# Nanobody substitutions at the surface of a Fructilactobacillus HicB antitoxin

A site that mixes aromatic rings, carboxylates and exposed backbone poses a chemical problem: a binder must cover the nonpolar surface while leaving polar groups either solvated or paired. The target here, a type II toxin-antitoxin system HicB family antitoxin from Fructilactobacillus, presented such a surface to a nanobody (VHH). All structures and outcomes reflect a structure prediction model's assessment, and none was measured in a laboratory.

Target sequence: MAEKILVYPVILKQEAHDVFVTIPDIDGGYTQGDNVEDAIRMAQDAMGNLLEDVDGKDYPQASNPNDLKLQDDENLVYVAINIDDFKRRYSKTVRTNVTIPKALKEKAKQEHINLSRVLTDALYEVMR

Starting nanobody: EVQLVESGGGLVQPGGSLRLSCAASGGTISGYIIGWFRQAPGKEREFVAAIFVRSGSTAYADSVKGRFTISADNSKNTAYLQMNSLKPEDTAVYYCAKIGRGGRLDWGQGTLVTVSS

This is the structural model for those sequences.
């Protein structure tokens, strides 16, 4: 199965307490992160979330970096996303109630485990 | 958590002006990106404007630049969209949204703007 990888230029602007993210080629393509590493992750997530309902050949064309004008406090990075994988993992979600052993829930809380993500990944694995 | 309520929509003649409000409750808008989107009948929802409330930085869709102005008032926990020189093609339901981490959108209920003679 061929999977589609999208790559877009992303503009990062360091601010006093966070990093402002602009994705020029995606309508409404804004987010922010706590630092550069987090901002790059947030940019990838924003690409996936904003393009979730876009079909096949309708993805925005990436700008030529030479056509983008950066301010002195801005940096350009390329961010890639496997959009097909993103759509499979992070499509629209619904609330579901589950019951798990108390000791397991308490340990998961201590380790800061995201139960919804673990459940989703496990379901995909089981349903292969 | 943060709930957004739009207001200020209505019927207006071409060339007229209207100000939309996006009042937030259950949390402050400072530190967030607040955006306006619109959806005309039979069309996809499209971006209109955004403001980074903390810094005051703004962004606009090309179709509204020079006519629309987004602003925020932290003391009233409210964002505004001032719409001037309105055209029939601006007719849409306008949605306010909190643009969160990873571009996740938390929408308001929408307010209808009709530009017609």
């Amino acid at each position: 199965m061929a999977e589609k990888i999208l790559v877009y230029p992303v503009i990062l602007k360091q601010e006093a307490h966070d990093v402002f993210v602009t994705i020029p080629d995606i309508d409404g393509g804004y987010t922010q992160g706590d630092n550069v590493e987090d901002a790059i992750r947030m940019a990838q997530d924003a690409m996936g979330n904003l393009l979730e309902d876009v079909d096949g050949k309708d993805y925005p064309q990436a700008s030529n970096p030479n056509d983008l004008k950066l301010q002195d406090d801005e940096n350009l990075v390329y961010v890639a996303i496997n959009i097909d994988d993103f759509k499979r993992r992070y499509s629209k979600t619904v609330r579901t109630n589950v019951t798990i052993p108390k000791a397991l829930k308490e340990k998961a809380k201590q380790e800061h485990i995201n139960l919804s993500r673990v459940l989703t990944d496990a379901l995909y694995e089981v349903m292969r | 958590e943060v709930q957004l309520v739009e207001s200020g929509g209505g019927l207006v003649q071409p060339g007229g002006s209207l100000r939309l409000s996006c009042a937030a409750s259950g949390g402050t808008i400072s530190g967030y990106i607040i955006g306006w989107f619109r959806q005309a009948p039979g069309k996809e929802r499209e971006f209109v404007a955004a403001i980074f409330v903390r810094s005051g930085s703004t962004a606009y869709a090309d179709s509204v630049k020079g006519r629309f102005t987004i602003s925020a008032d932290n003391s009233k926990n409210t964002a505004y969209l001032q719409m001037n020189s309105l055209k029939p093609e601006d007719t849409a339901v306008y949605y306010c949204a909190k643009i969160g981490r990873g571009g996740r959108l938390d929408w308001g209920q929408g307010t209808l703007v009709t530009v017609s003679s």

Numbering is sequential along each chain, without an antibody scheme. Initially, binder I33, F47, A50, F52, A59 and I99 gathered around target Y30, while the CDR3 backbone hydrogen-bonded to target T31, A46 and N49. Each candidate was made from and compared with the parent sequence, meaning the best design at that point.

## I33L/R104S

I33L/R104S, spanning CDR1 and CDR3, was disfavored by the calculation. Binder I33 had rested against target Y30 and T31, and R104 had grazed target N49. The candidate could not be placed reliably, and neither substitution could be blamed individually.

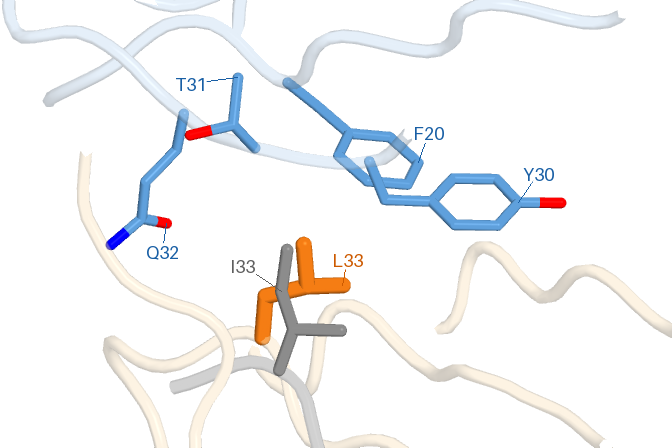
I33L near target F20, Y30, T31 and Q32, with the old side chain gray, the new one orange and target residues blue. Here and below, any dashes link polar atoms that lie close in one sampled model; a bond that most other predictions lack is treated as absent in the text.

## G100K

G100K in CDR3 left predicted binding essentially unchanged and was not retained. The glycine's backbone hydrogen bond to target T31 gave way to a marginal contact, suggesting that this bond was dispensable.

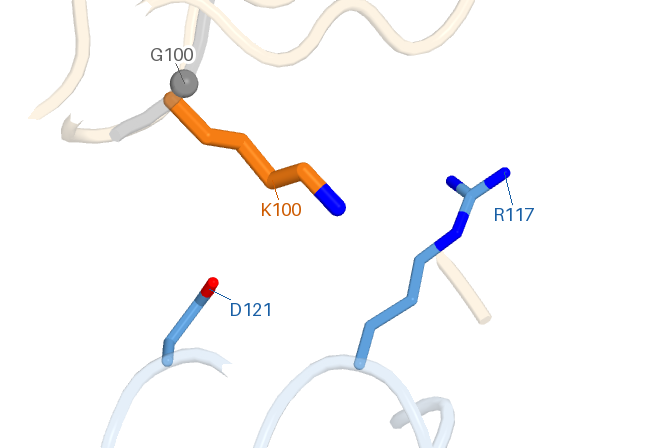
G100K with target R117 and D121, the old binder superimposed on the new pose.

## I99T/G100K

I99T/G100K was predicted to weaken binding greatly. Binder I99 had contacted target Y30 and G100 had bonded to target T31, but the candidate had no dependable pose. Since G100K alone was tolerated, the smaller, more polar threonine was implicated, at least beside lysine.

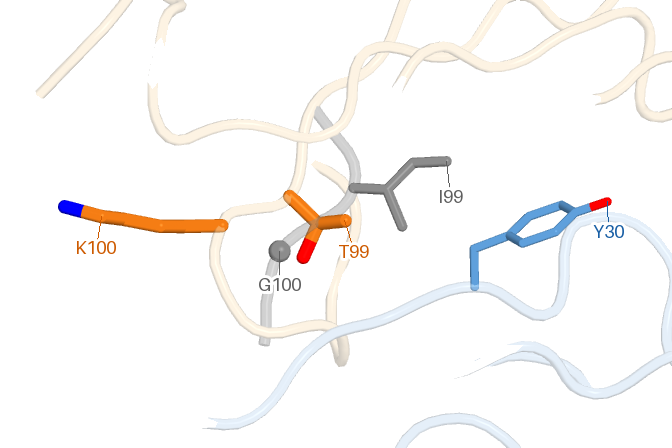
I99T/G100K with target Y30, the candidate overlaid on the earlier design's pose.

## G31S/G102Y

G31S/G102Y was expected to hurt. In CDR1, S31 preserved the backbone hydrogen bond to target Q32. In CDR3, Y102 kept the bond to target N49 and reached target M42, D45, Y124 and the M127 backbone, but lost glycine's bonds to target T31 and A46. Close backbone pairing may have mattered more than added surface, although the substitutions were not separated.

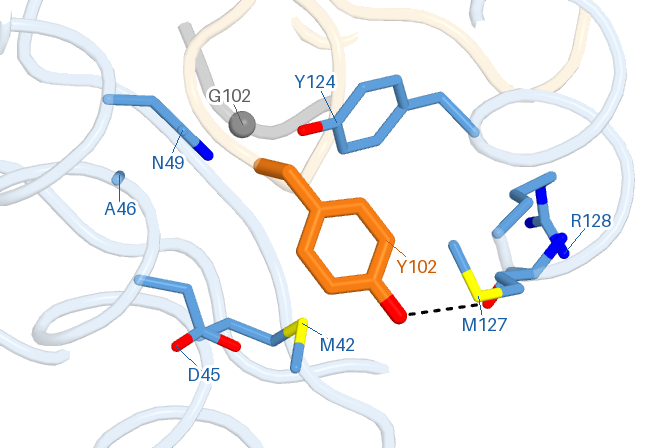
G102Y among target M42, D45, A46, N49, Y124, M127 and R128.

## F52L

F52L in CDR2 was favored by the calculation and entered the parent sequence. Phenylalanine had lain against target F20 and Y30, whereas leucine met target F20 and E15, and binder S57 gained a hydrogen bond to that glutamate. The smaller hydrophobic side chain may have let the loop settle more closely.

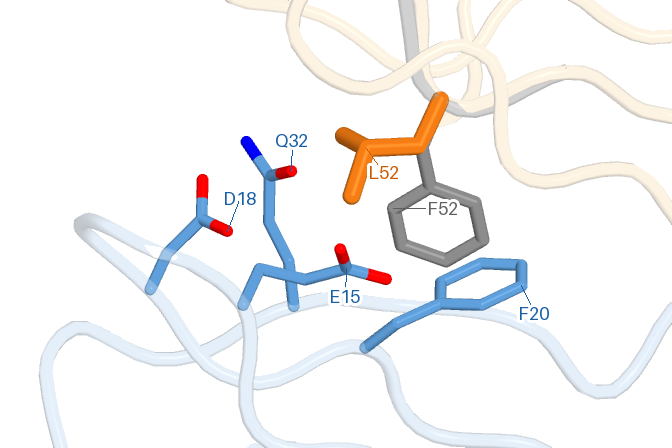
F52L with target E15, D18, F20 and Q32, the old binder superimposed on the new pose.

## G100L

G100L was predicted to weaken binding. The backbone hydrogen bond to target T31 disappeared and binder S55 left target E15, although binder R54 gained a salt bridge to target D18. Lysine had lost the same hydrogen bond without penalty, so that loss alone did not explain the result.

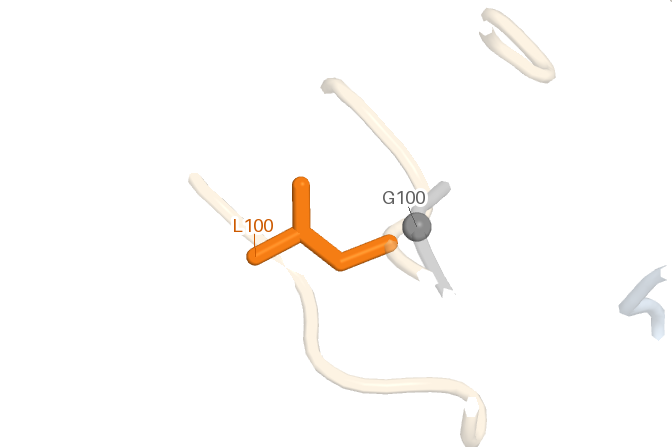
G100L, with no target residue near enough to be drawn.

## R104S

The calculation disfavored R104S on its own. In the model of this parent sequence, binder R104 formed a salt bridge with target D121 and leaned on target Y124. Serine only brushed target N49, presumably lacking the reach and charge to replace those interactions.

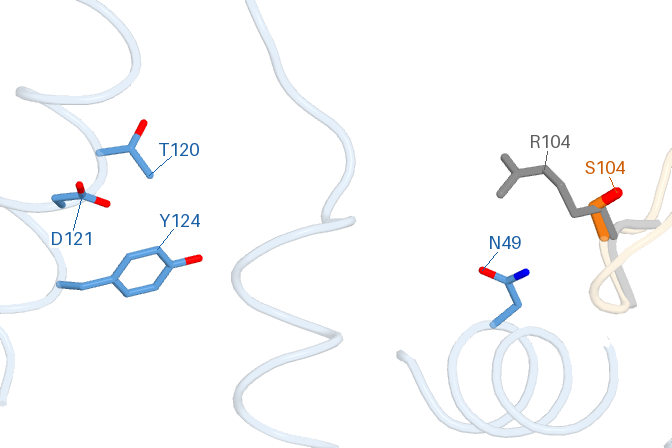
R104S with target N49, T120, D121 and Y124.

## I99D

I99D was expected to hurt. Isoleucine by now touched target Y30 only lightly, and aspartate made only glancing contacts with target Y30, T31 and Q32. The backbone bond from binder G100 moved from target T31 to Q32. A carboxylate without a firm partner may have paid an uncompensated cost for shedding water.

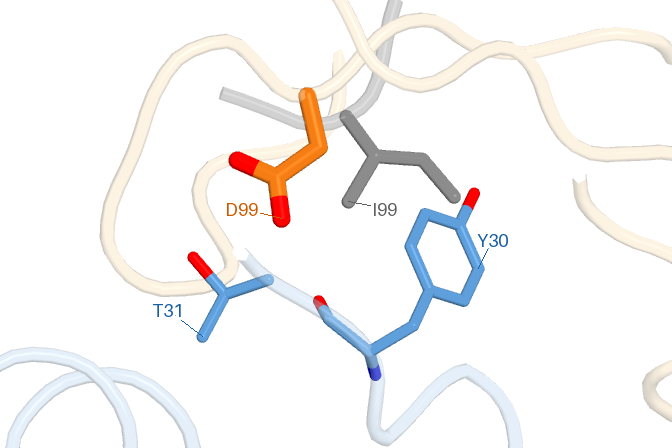
I99D beside target Y30 and T31.

## I99D/G100L

I99D/G100L was predicted to strengthen binding, and both substitutions joined F52L in the parent sequence. In place of isoleucine's faint contact with target Y30, D99 hydrogen-bonded to target T31, the former partner of binder G100. L100 made no persistent target contact. Each substitution had been disfavored alone, so leucine may have reshaped the loop in a way that gave aspartate a partner.

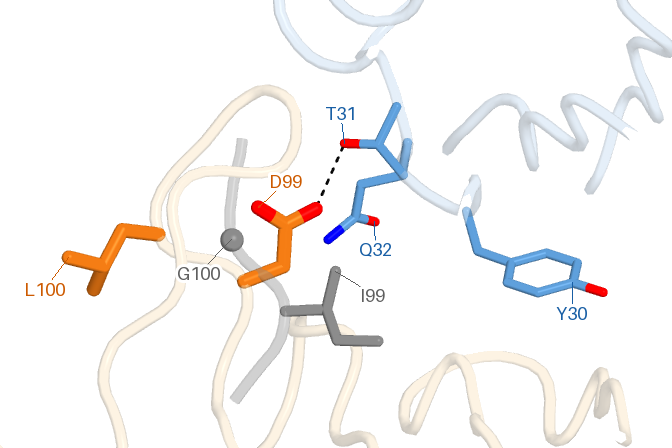
I99D/G100L with target Y30, T31 and Q32.

## G103N

G103N in CDR3 was strongly disfavored by the calculation. Glycine had skimmed target T31, A46, N49 and L50. Asparagine made a backbone hydrogen bond to target N49, but the pose shifted, separating binder G102 from the target A46 backbone and binder S57 from target F20. The side chain was probably too large or polar for this space.

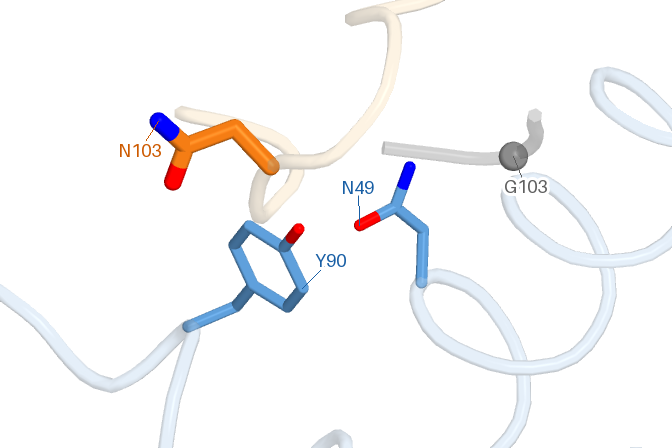
G103N with target N49 and Y90, the old binder superimposed on the new pose.

## Y32F

Y32F in CDR1 made no appreciable difference to the prediction and was not adopted. Both rings only grazed target Q32, suggesting that the hydroxyl contributed little.

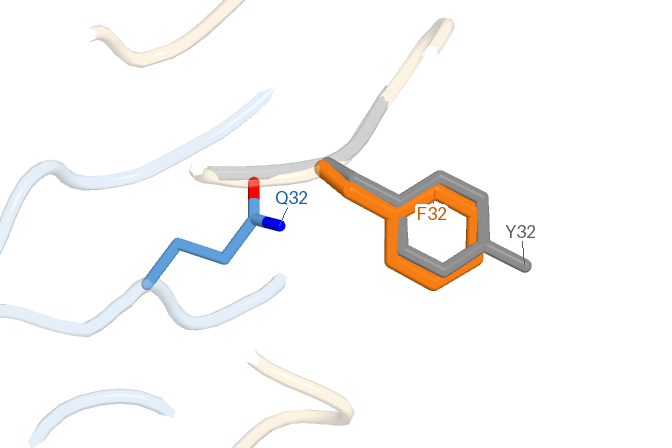
Y32F beside target Q32.

## A50W/R104Y

A50W/R104Y was expected to hurt considerably. Both original residues made only slight contacts in this comparison. In CDR2, W50 pressed against target Y30 and bonded to the target G28 backbone, while binder Y104 hydrogen-bonded to target R117 and D121 and met target Y124. Binder S57 lost target F20, but the mostly richer contacts did not explain the large penalty or identify the responsible substitution.

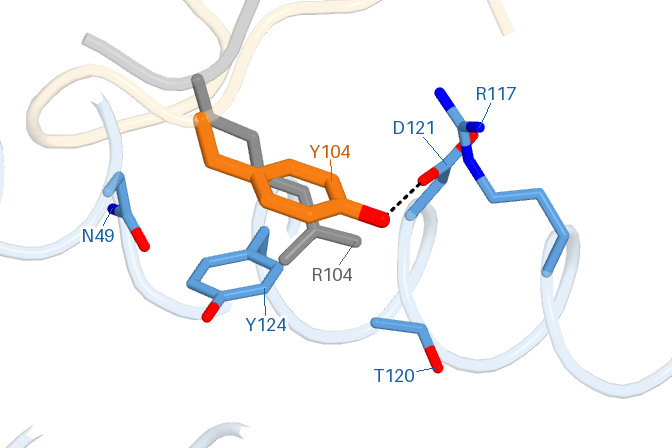
R104Y with target N49, R117, T120, D121 and Y124.

## L105R

L105R in CDR3 was predicted to strengthen binding greatly and was carried forward. Leucine had no lasting target contact, whereas arginine lay along target Y30 and hydrogen-bonded to the backbone of target G28 and Y30. Binder I33 and F37 also gained contact with that ring. Arginine's long side chain ends in several hydrogen-bond donors, which plausibly suited an aromatic surface flanked by carbonyls.

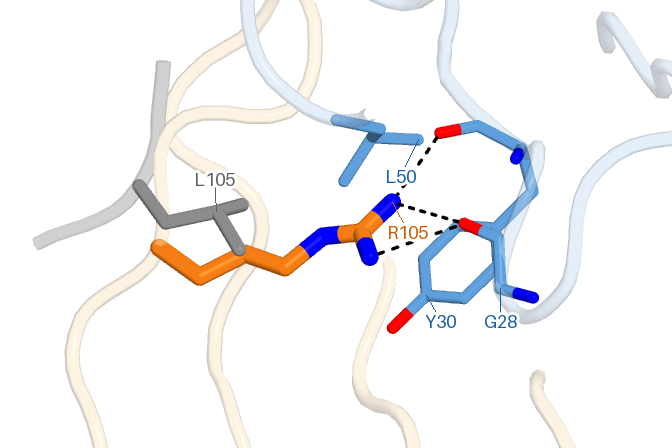
L105R with target G28, Y30 and L50.

## G103A

G103A was neutral in the calculation, so the parent sequence kept glycine. The methyl group firmed up light contacts with target A46 and L50, while binder R101 exchanged its salt bridge to target D34 for contacts with target Q32 and M42. These changes may have offset one another.

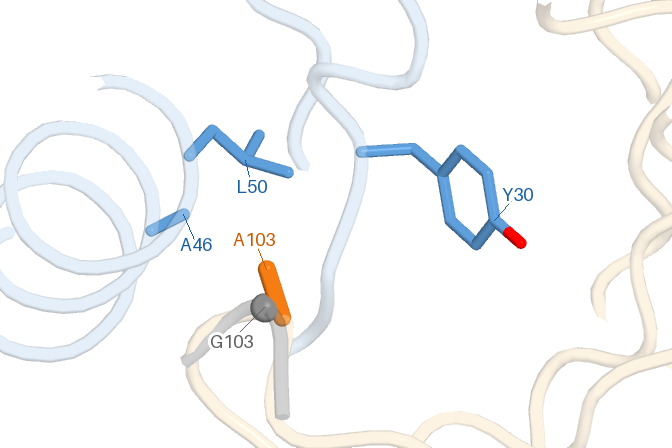
G103A with target Y30, A46 and L50.

## I33R

The calculation strongly disfavored I33R. Isoleucine had nestled among target F20, Y30, T31 and Q32, with a backbone hydrogen bond to the last. No reliable pose emerged with arginine, whose length and charge probably did not fit this closely packed patch.

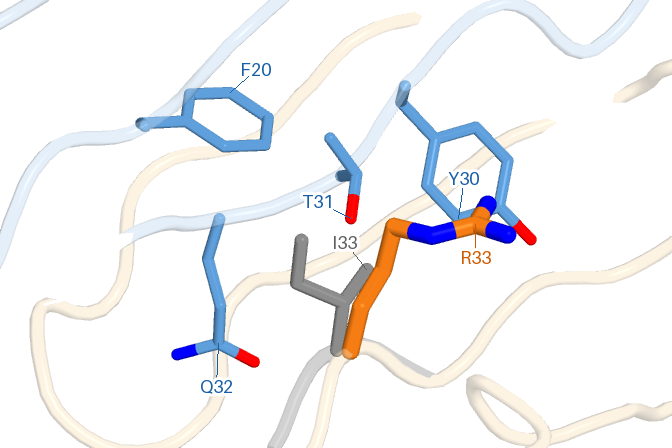
I33R with target F20, Y30, T31 and Q32, the candidate overlaid on the earlier design's pose.

## S55T

S55T in CDR2 was expected neither to help nor to hurt and was not kept. Threonine preserved serine's contact with target E15 and added a hydrogen bond to it. The loss of binder I33's backbone bond to target Q32 may have balanced that gain.

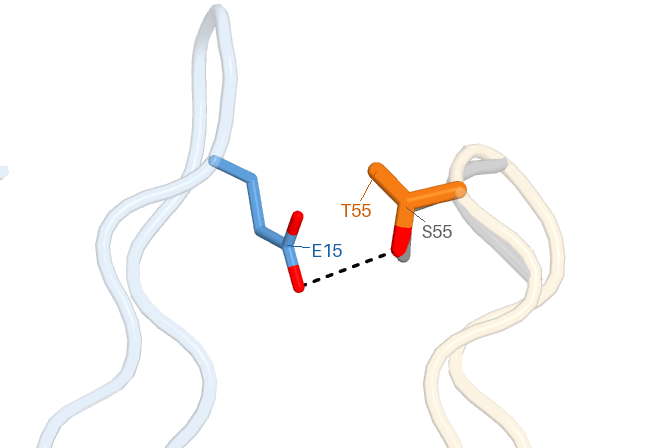
S55T beside target E15.

## The resulting design

The best design carried F52L/I99D/G100L/L105R. It was predicted to bind far more strongly than the starting nanobody, and its interface was modelled with confidence.

Final sequence: EVQLVESGGGLVQPGGSLRLSCAASGGTISGYIIGWFRQAPGKEREFVAAILVRSGSTAYADSVKGRFTISADNSKNTAYLQMNSLKPEDTAVYYCAKDLRGGRRDWGQGTLVTVSS

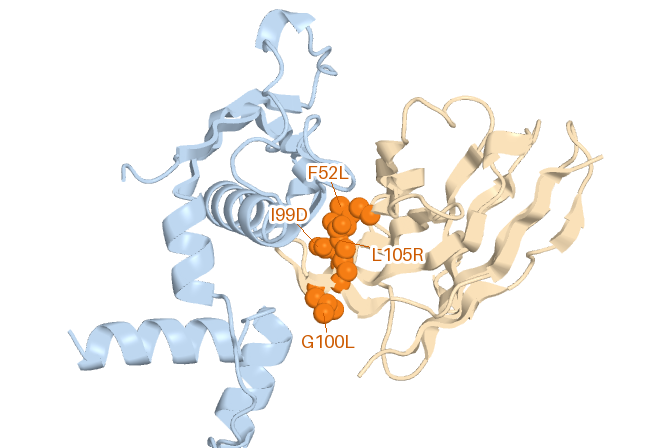
The whole final complex, with the target pale blue, the binder pale orange and side chains differing from the start as orange spheres.

## What the target wants from a binder

The predictions favored surrounding target Y30 with binder I33, F37, F47 and A50, joined by an arginine at 105 that also bonded to the nearby target backbone. Beside target E15 and F20, they preferred leucine to phenylalanine at binder position 52, with S57 supplying hydrogen bonds. In CDR3, they favored aspartate at 99 facing target T31, provided that leucine followed at 100. The preferred loop also kept G102 for backbone pairing, glycine or alanine at 103, and arginine rather than serine at 104.

The calculations argued against arginine at binder position 33, asparagine at 103, and either I99D or G100L alone. I33L, I99T and large aromatics at 50, 102 and 104 appeared only in disfavored pairs, so the case against each was less certain. Additional contacts did not by themselves ensure stronger predicted binding.